The target was a cytochrome b5 heme-binding domain-containing protein from Mesangiospermae.

Target sequence: MRVVFRKLWKIEDLAMYNGTDADGSPILLGILGSVFDVTKGRSHYGPGGGYHHFAGRDASRAFVSGNFTGDGLTDSLHGLSSVEVKSVVDWRDFYNRSYM

Starting minibinder sequence: MEEEFNLKELIKLLDPLQERFDKLKKKSPDDPDLFIAKQFLKQGKKFAKKGDKEKLKELVKMLRKVLKTLAQ

Modelled complex:
Amino acid sequence: MRVVFRKLWKIEDLAMYNGTDADGSPILLGILGSVFDVTKGRSHYGPGGGYHHFAGRDASRAFVSGNFTGDGLTDSLHGLSSVEVKSVVDWRDFYNRSYM
Amino acid sequence: MEEEFNLKELIKLLDPLQERFDKLKKKSPDDPDLFIAKQFLKQGKKFAKKGDKEKLKELVKMLRKVLKTLAQ
Repeated sequence: MRVVFRKLWKIEDLAMYNGTDADGSPILLGILGSVFDVTKGRSHYGPGGGYHHFAGRDASRAFVSGNFTGDGLTDSLHGLSSVEVKSVVDWRDFYNRSYM
Repeated sequence: MEEEFNLKELIKLLDPLQERFDKLKKKSPDDPDLFIAKQFLKQGKKFAKKGDKEKLKELVKMLRKVLKTLAQ
């Protein structure tokens, strides 16, 4: 079993890793309670990148809702259909394969 | 004001985004970043069919940046 090292992350702690800080700080992204280091994708997740709104945030809901604003960046799946929930799971599994 | 895009204008913006994606896909068919962009293009078309203007607007803004970065 592959183990992604997981520290229990508070929202405010995760938010510190959004790619705007001094050099050497990682860029982190949360999906379904897992946290992924997306620093190699800084061109997308760092300042000015098209995915920067995900940096330092939990993006679980946003992947299917299309709401990339602050209240849309949440781990809540409340009210999502079973198809939508499966899609969020597929997103997490993709990041597991791509951003280990 | 740019915030008053009508739905038809937003839908038309998906065509050049799809064309740029298709060109990039031919050059790098196994690129994981293209997989991500593909999923958001599909989602944009879904919101276009539903007439969801606000979500389509945000996806178009995001995809313009993403596909520009991938073209570099």

All structures and binding outcomes described here were computed, and none was measured.

## Variant 1: D33N+F47T+V66L

In the binder's second helix, D33 hydrogen-bonded to target Y99 and F47 lay against target G66; in its third, V66 touched target G50 and Y51. Taken as a whole, D33N+F47T+V66L was predicted to bind far less tightly than the starting design, which remained the incumbent. No reliable binding arrangement emerged, so contacts could not explain the loss.

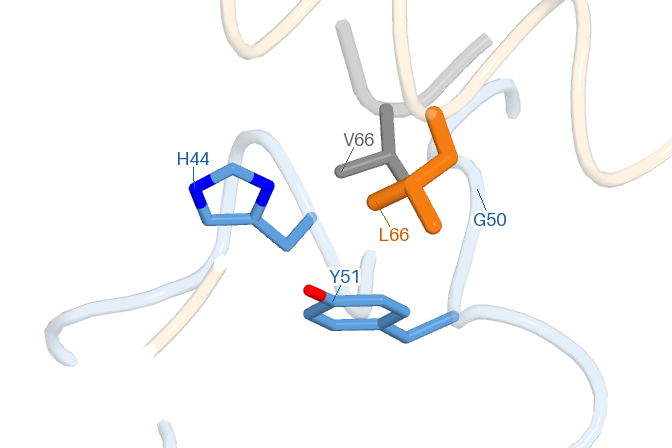
Binder V66L near target H44, G50 and Y51, with the old side chain gray, the new one orange and target residues blue. Only one of the repeated predictions is pictured each time, with dashes for its possible hydrogen bonds; only those that persist from model to model count as bonds in the text.

## Variant 2: E58N+M62I

Both positions lay in the third helix, where E58 grazed target F68 and M62 packed against target Y51, H53 and F68. Introduced into the binder, E58N+M62I severely compromised the predicted affinity and was discarded. I62 kept the methionine's partners, N58 only brushed the target, and binder F40 exchanged target F63 for F68. These modest shifts did not account for so large a decline.

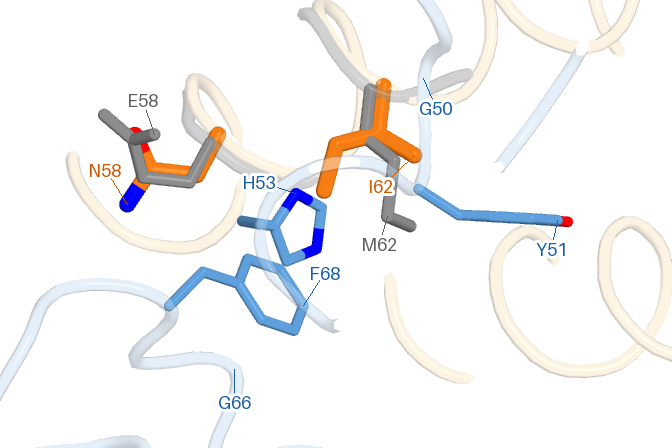
Binder M62I and E58N with target G50, Y51, H53, G66 and F68.

## Variant 3: I36F+E58K

Binder I36 sat among target Y51, W91 and F94, while E58 made only glancing contact with target F68. Judged against the incumbent, I36F+E58K conferred greatly diminished binding in the prediction. The complex could not be modelled with confidence. A phenyl ring may have been too bulky for this aromatic cluster, although the charge reversal at 58 could also have contributed.

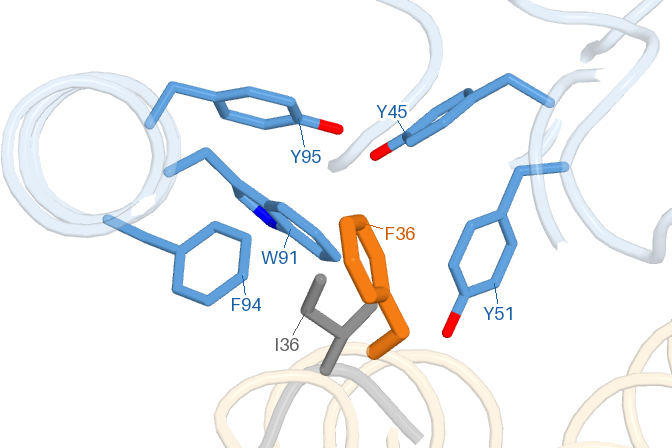
Binder I36F among target Y45, Y51, W91, F94 and Y95.

## Variant 4: D33S+F35Q+L59I

Binder D33 bonded to target Y99, F35 rested on target F94, and L59 met target F68. The combination D33S+F35Q+L59I seemed to hurt predicted binding badly and was dropped. Its placement on the target was uncertain. Exchanging an aromatic ring for a polar amide at 35 plausibly sacrificed packing, but that replacement was not isolated.

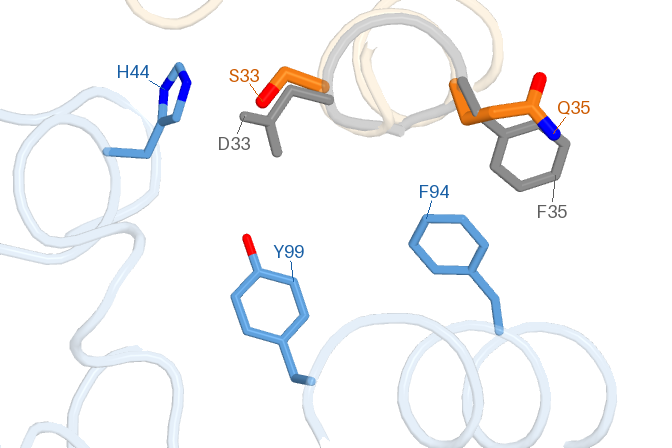
Binder F35Q and D33S near target H44, F94 and Y99, with the variant superimposed on the earlier design's pose.

## Variant 5: D33E+K65Y

Binder D33 was paired with target Y99, and K65 lay over target G50. Against the incumbent, D33E+K65Y lost on predicted affinity. E33 bonded to target Y51 instead, while Y65 packed against and hydrogen-bonded to target H44 and G50. However, binder F40 left target Y51 and F54, and binder P32 left target F94. The new polar contacts may have come at the expense of more valuable hydrophobic packing.

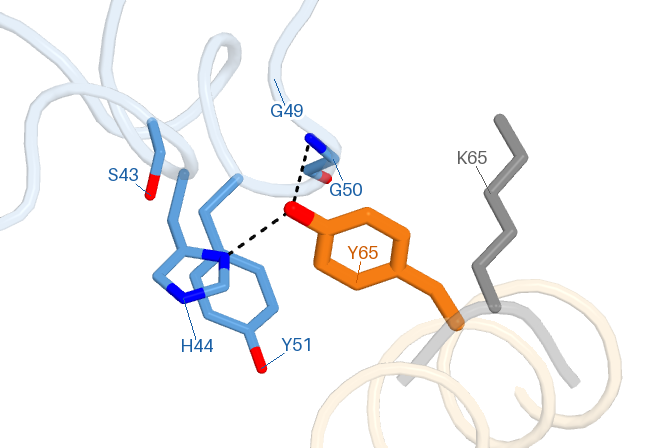
Binder K65Y near target S43, H44, G49, G50 and Y51, with the old binder superimposed on the new pose.

## Variant 6: F40M+L70Q

Binder F40 occupied a pocket formed by target Y51, F54, F63 and W91, and L70, near the C terminus, touched target H44. When F40M+L70Q was introduced, the prediction was much looser binding. M40 reached target F68 but lost F63 and W91, and Q70 made no lasting contact. Binder Q43 and K55 also lost their hydrogen bonds to the target backbone. A flexible methionine and a polar glutamine were probably poor substitutes against these ring-rich surfaces.

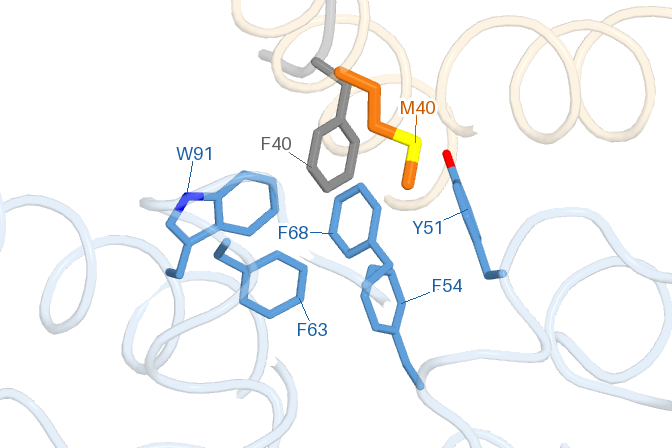
Binder F40M among target Y51, F54, F63, F68 and W91.

## Variant 7: F35Y+L59Y+M62I

Binder F35 contacted target F94, L59 contacted target F68, and M62 spanned target Y51, H53 and F68. Taken together, F35Y+L59Y+M62I was predicted to bind more tightly, and it became the incumbent. Y35 and I62 retained their partners, while Y59 extended over target G66 as well as F68. Glycine leaves the backbone exposed to a flat ring, which may have helped, though the credit could not be divided. M62I had also appeared in variant 2, so its effect apparently depended on context or was outweighed there.

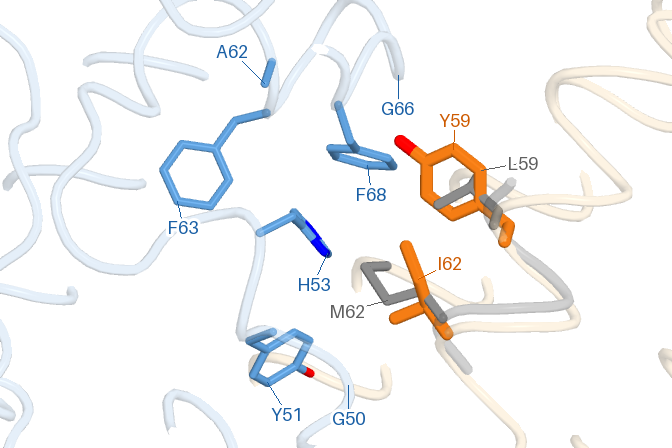
Binder M62I and L59Y with target G50, Y51, H53, A62, F63, G66 and F68.

## Variant 8: E58D+L70V

In the new incumbent, E58 packed against target F68 and L70 against target H44. Introducing E58D+L70V sharply reduced the computed affinity, and neither replacement was kept. D58 only skimmed target G66 and F68, although V70 still reached H44. Shortening both side chains may have thinned the packing, despite additional contacts made by binder P32 and D33.

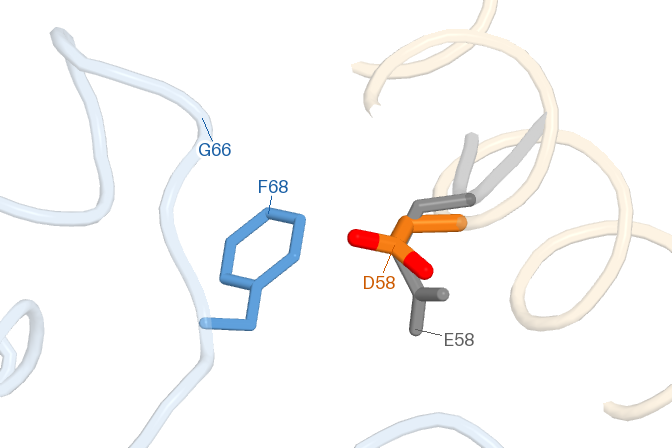
Binder E58D beside target G66 and F68.

## Variant 9: D33E+Q39L

Binder D33 hydrogen-bonded to target Y99, and Q39 leaned on target W91. Relative to the incumbent, D33E+Q39L conferred much weaker predicted binding. E33 kept the bond to Y99, and L39 touched both target F63 and W91. Nearby, however, binder I36 lost W91 and binder Q43 lost its bond to the backbone of F63. The extra hydrophobic contact may therefore have unsettled the seating of the second helix.

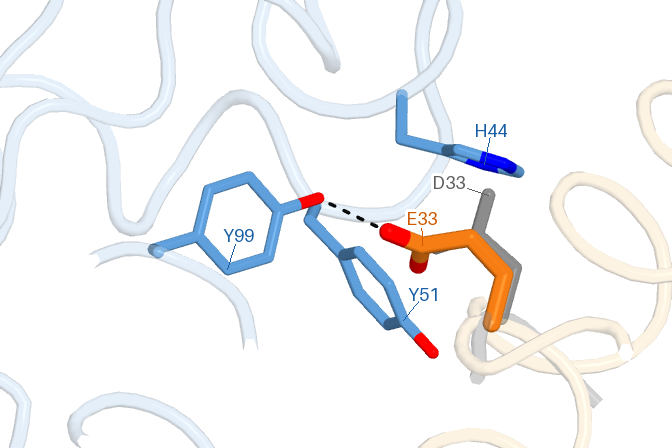
Binder D33E near target H44, Y51 and Y99.

## Variant 10: F21L+L70F

Binder F21, in the first helix, had no sustained contact with the target, whereas L70 touched target H44. F21L+L70F seemed to help predicted binding, and both replacements were carried forward. L21 remained outside the interface and F70 stayed on H44. Binder P32 gained target S98 and Y99, and binder D33 gained H44. A phenyl ring may have covered the histidine better than leucine did, but an indirect effect of F21L could not be excluded.

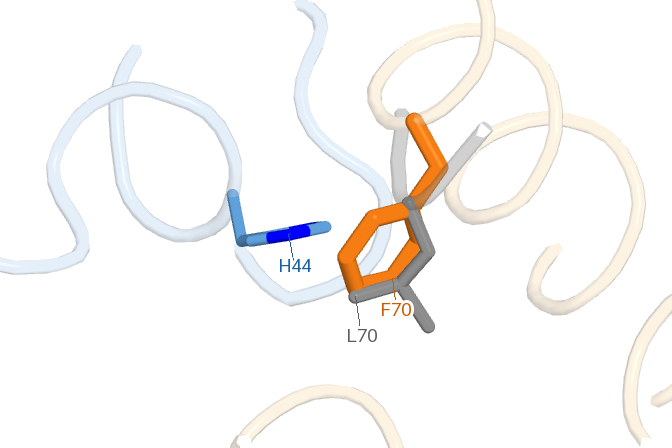
Binder L70F beside target H44.

## Variant 11: K65S+T69N

In the third helix, K65 lay along target G49 and G50, and T69 packed against target S43 and H44. Against the incumbent, K65S+T69N lost heavily on predicted affinity. S65 hydrogen-bonded to the backbone of G50, but N69 only brushed the surface. One hydrogen bond probably could not repay the lost packing of lysine's long aliphatic stem and threonine's methyl group.

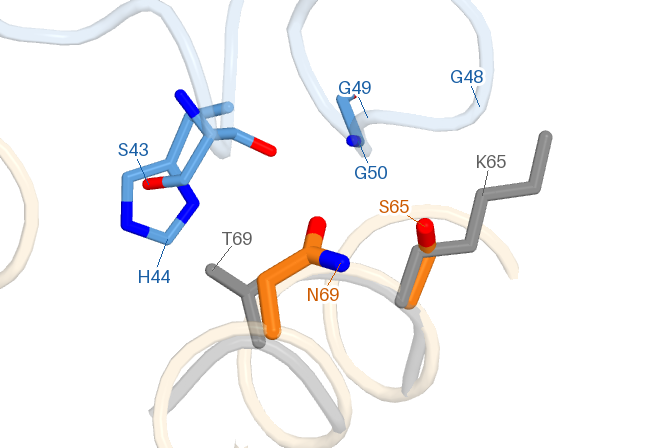
Binder K65S and T69N with target S43, H44, G48, G49 and G50.

## Variant 12: K65Y+T69H

This variant revisited binder K65, over target G49 and G50, and binder T69, beside target S43 and H44. With K65Y+T69H in place, far looser binding was predicted, and the incumbent stood. No dependable model of the complex was obtained. Two rings one helical turn apart may have crowded this surface, although no contacts were available to support that reading.

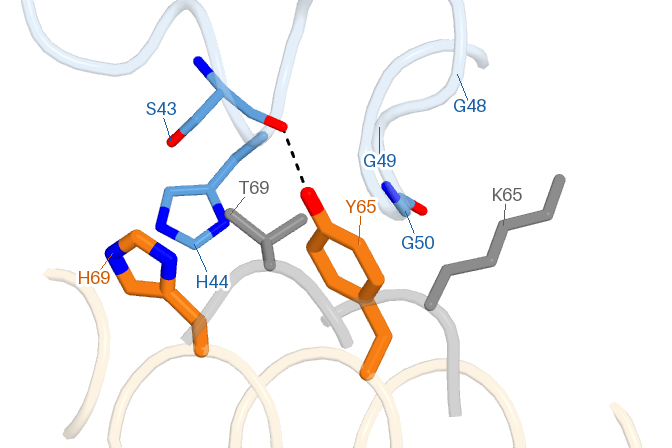
Binder K65Y and T69H with target S43, H44, G48, G49 and G50.

## Variant 13: E2P+E58N

Neither E2, in the binder's N-terminal loop, nor E58 now touched the target consistently. Taken as a pair, E2P+E58N was expected to bind more tightly and became the incumbent. P2 stayed clear of the target, but N58 hydrogen-bonded to the backbone of target G66 and packed against target F68. An amide can donate a hydrogen bond where a carboxylate cannot. The same replacement had formed no such bond in variant 2, so it may have needed the intervening changes, such as neighbouring binder Y59. A contribution from P2 also remained possible.

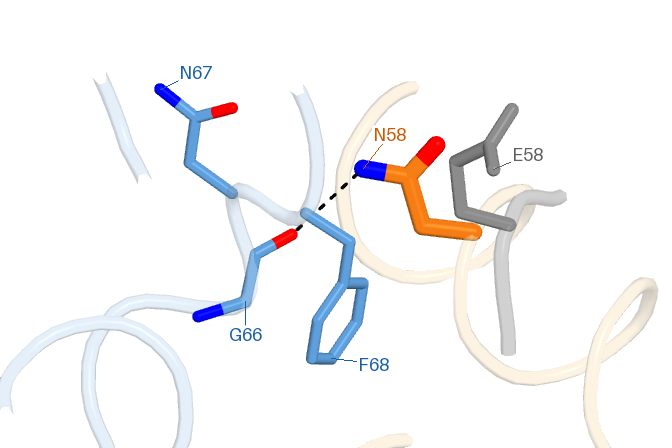
Binder E58N beside target G66, N67 and F68.

## Variant 14: D33E+K55R

Binder D33 now packed against target H44 and Y51, bonding to Y51 through its backbone and also to target Y99. Binder K55 touched target S65 and G66 and bonded to the S65 backbone. Introduced together, D33E+K55R roughly conserved the predicted affinity, and the incumbent was retained. E33 reproduced the aspartate's contacts, and R55 kept the hydrogen bond. This tolerance suggested that the accompanying replacements, or the earlier backgrounds, lay behind the losses in variants 5 and 9.

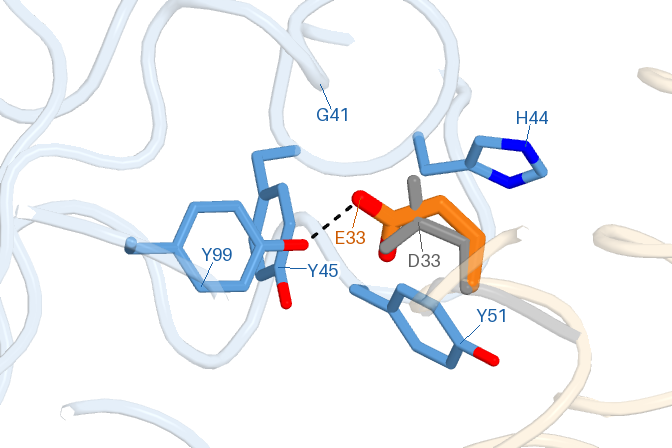
Binder D33E among target G41, H44, Y45, Y51 and Y99.

## Variant 15: F40S+Q43R+I62L

Binder F40 filled the target's aromatic pocket, Q43 bonded to the backbone of target F63, and I62 touched target Y51, H53 and F68. Judged against the incumbent, F40S+Q43R+I62L conferred diminished binding in the prediction. S40 scarcely reached F63. R43 formed a salt bridge with target E84 and bonded to the backbone of target V64, while L62 added target F54. These gains probably fell short of compensating for the vacated pocket.

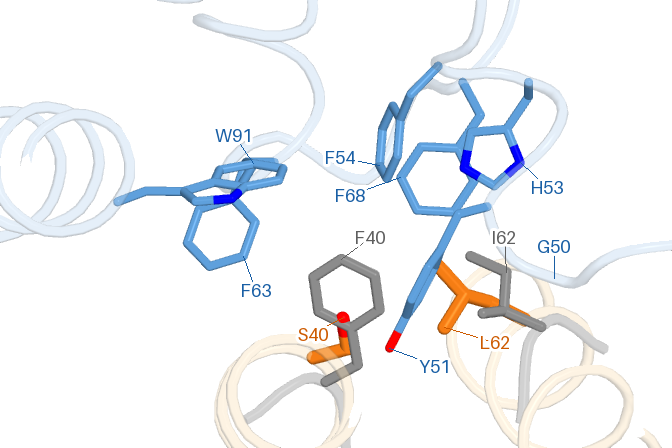
Binder I62L and F40S with target G50, Y51, H53, F54, F63, F68 and W91.

## Variant 16: Q39E+F47I+Y59W

Binder Q39 rested on target W91, F47 on target S65, and Y59 on target G66 and F68. Q39E+F47I+Y59W appeared to harm predicted binding greatly and was set aside. E39 and W59 kept their partners, but I47 disengaged, and binder N58 and I62 lost their packing on target F68 and Y51, respectively. The larger indole may have displaced its neighbours, and a charge beside W91 may have been costly.

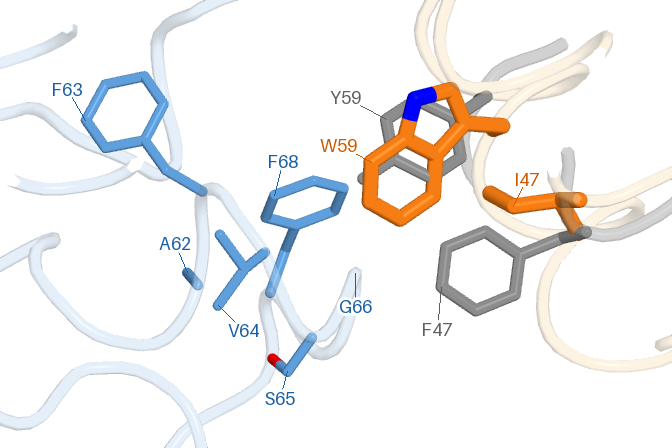
Binder Y59W and F47I with target A62, F63, V64, S65, G66 and F68.

## Variant 17: P32V+D33S

At the start of the second helix, P32 touched target F94 and Y99, while D33 engaged target H44, Y51 and Y99. Against the incumbent, P32V+D33S approximately tied on predicted affinity and was not adopted. V32 added target S98, whereas S33 lost the bond to Y99 but kept its backbone bond to Y51. The Y99 bond thus seemed dispensable, unless valine's extra packing offset its loss.

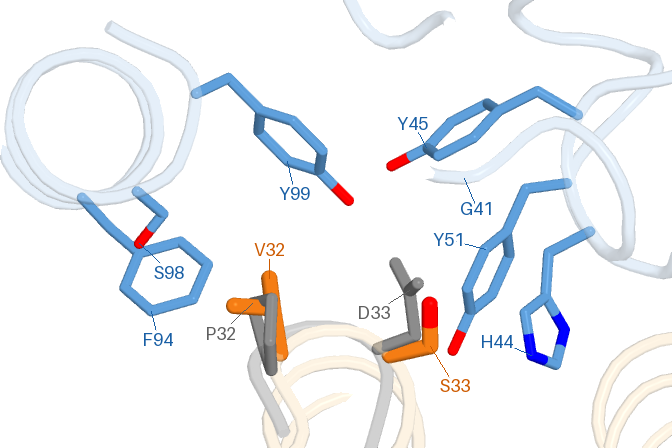
Binder D33S and P32V with target G41, H44, Y45, Y51, F94, S98 and Y99.

## Variant 18: P32G+D33V+Q39Y

Binder P32 lay against target F94 and Y99, D33 against target H44, Y51 and Y99, and Q39 against target W91. Once P32G+D33V+Q39Y was introduced, much looser binding was predicted. The binder could not be placed reliably, leaving the cause open. Glycine may have removed packing and loosened the start of the helix, or tyrosine may have crowded W91.

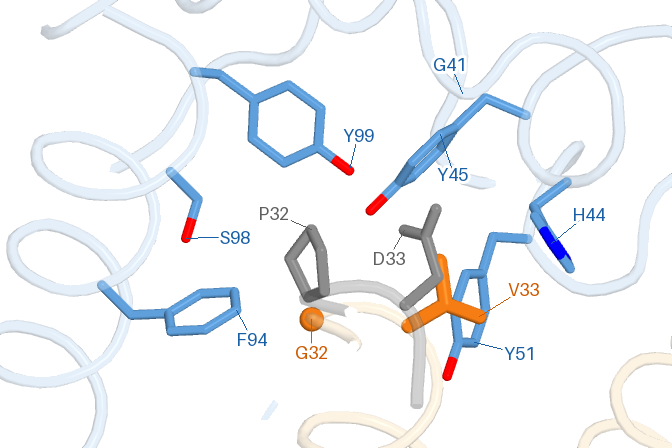
Binder D33V and P32G with target G41, H44, Y45, Y51, F94, S98 and Y99.

## Variant 19: D33I+V66Q

Binder D33 and V66 both touched target Y51, with D33 also reaching target H44 and Y99. Taken as a whole, D33I+V66Q was predicted to bind less tightly than the incumbent. I33 gained target Y45 but lost the bond to Y99, and Q66 hydrogen-bonded to target H44 and the backbone of G50 and Y51. Burying a polar amide may have cost more than these bonds returned, although I33 could have shared responsibility.

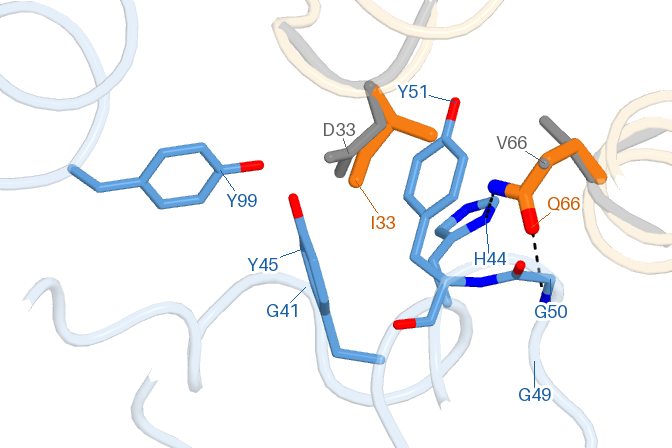
Binder D33I and V66Q with target G41, H44, Y45, G49, G50, Y51 and Y99.

## The final design and the target's preferences

Variant 13 was the best design overall, carrying E2P+F21L+F35Y+E58N+L59Y+M62I+L70F. Its interface was modelled with confidence, and it was predicted to bind far better than the starting design.

Final sequence: MPEEFNLKELIKLLDPLQERLDKLKKKSPDDPDLYIAKQFLKQGKKFAKKGDKEKLKNYVKILRKVLKTFAQ

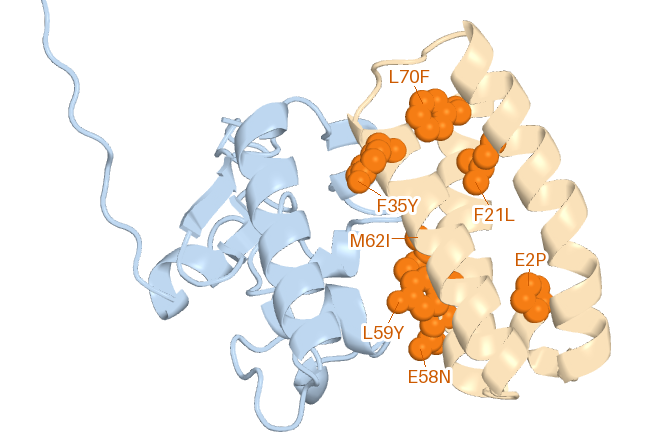
The final complex, with the target pale blue, the binder pale orange and side chains that differ from the start shown as orange spheres.

Since every variant combined replacements, preferences at single positions remained inferences. The predictions favored a hydrophobic centre, with binder I36, F40 and I62 set against the aromatic surface formed by target Y51, H53, F54, F63, F68, W91, F94 and Y95. Around it, they favored rings at binder positions 35, 47, 59 and 70, facing target F94, S65, G66 and H44, respectively. Hydrogen-bond donors at binder positions 43, 55 and 58 suited the exposed backbone of target F63, S65 and G66. Binder position 33 accepted aspartate, glutamate or serine in the final background.

The predictions disfavored variants that gave up phenylalanine at binder position 40, enlarged I36, placed a small or polar residue at 70, or replaced Q39, K65, V66 or T69. Extra hydrogen bonds near target G50 repeatedly accompanied weaker predicted binding. Overall, the models favored keeping the hydrophobic packing intact and adding polar contacts only where they left it undisturbed.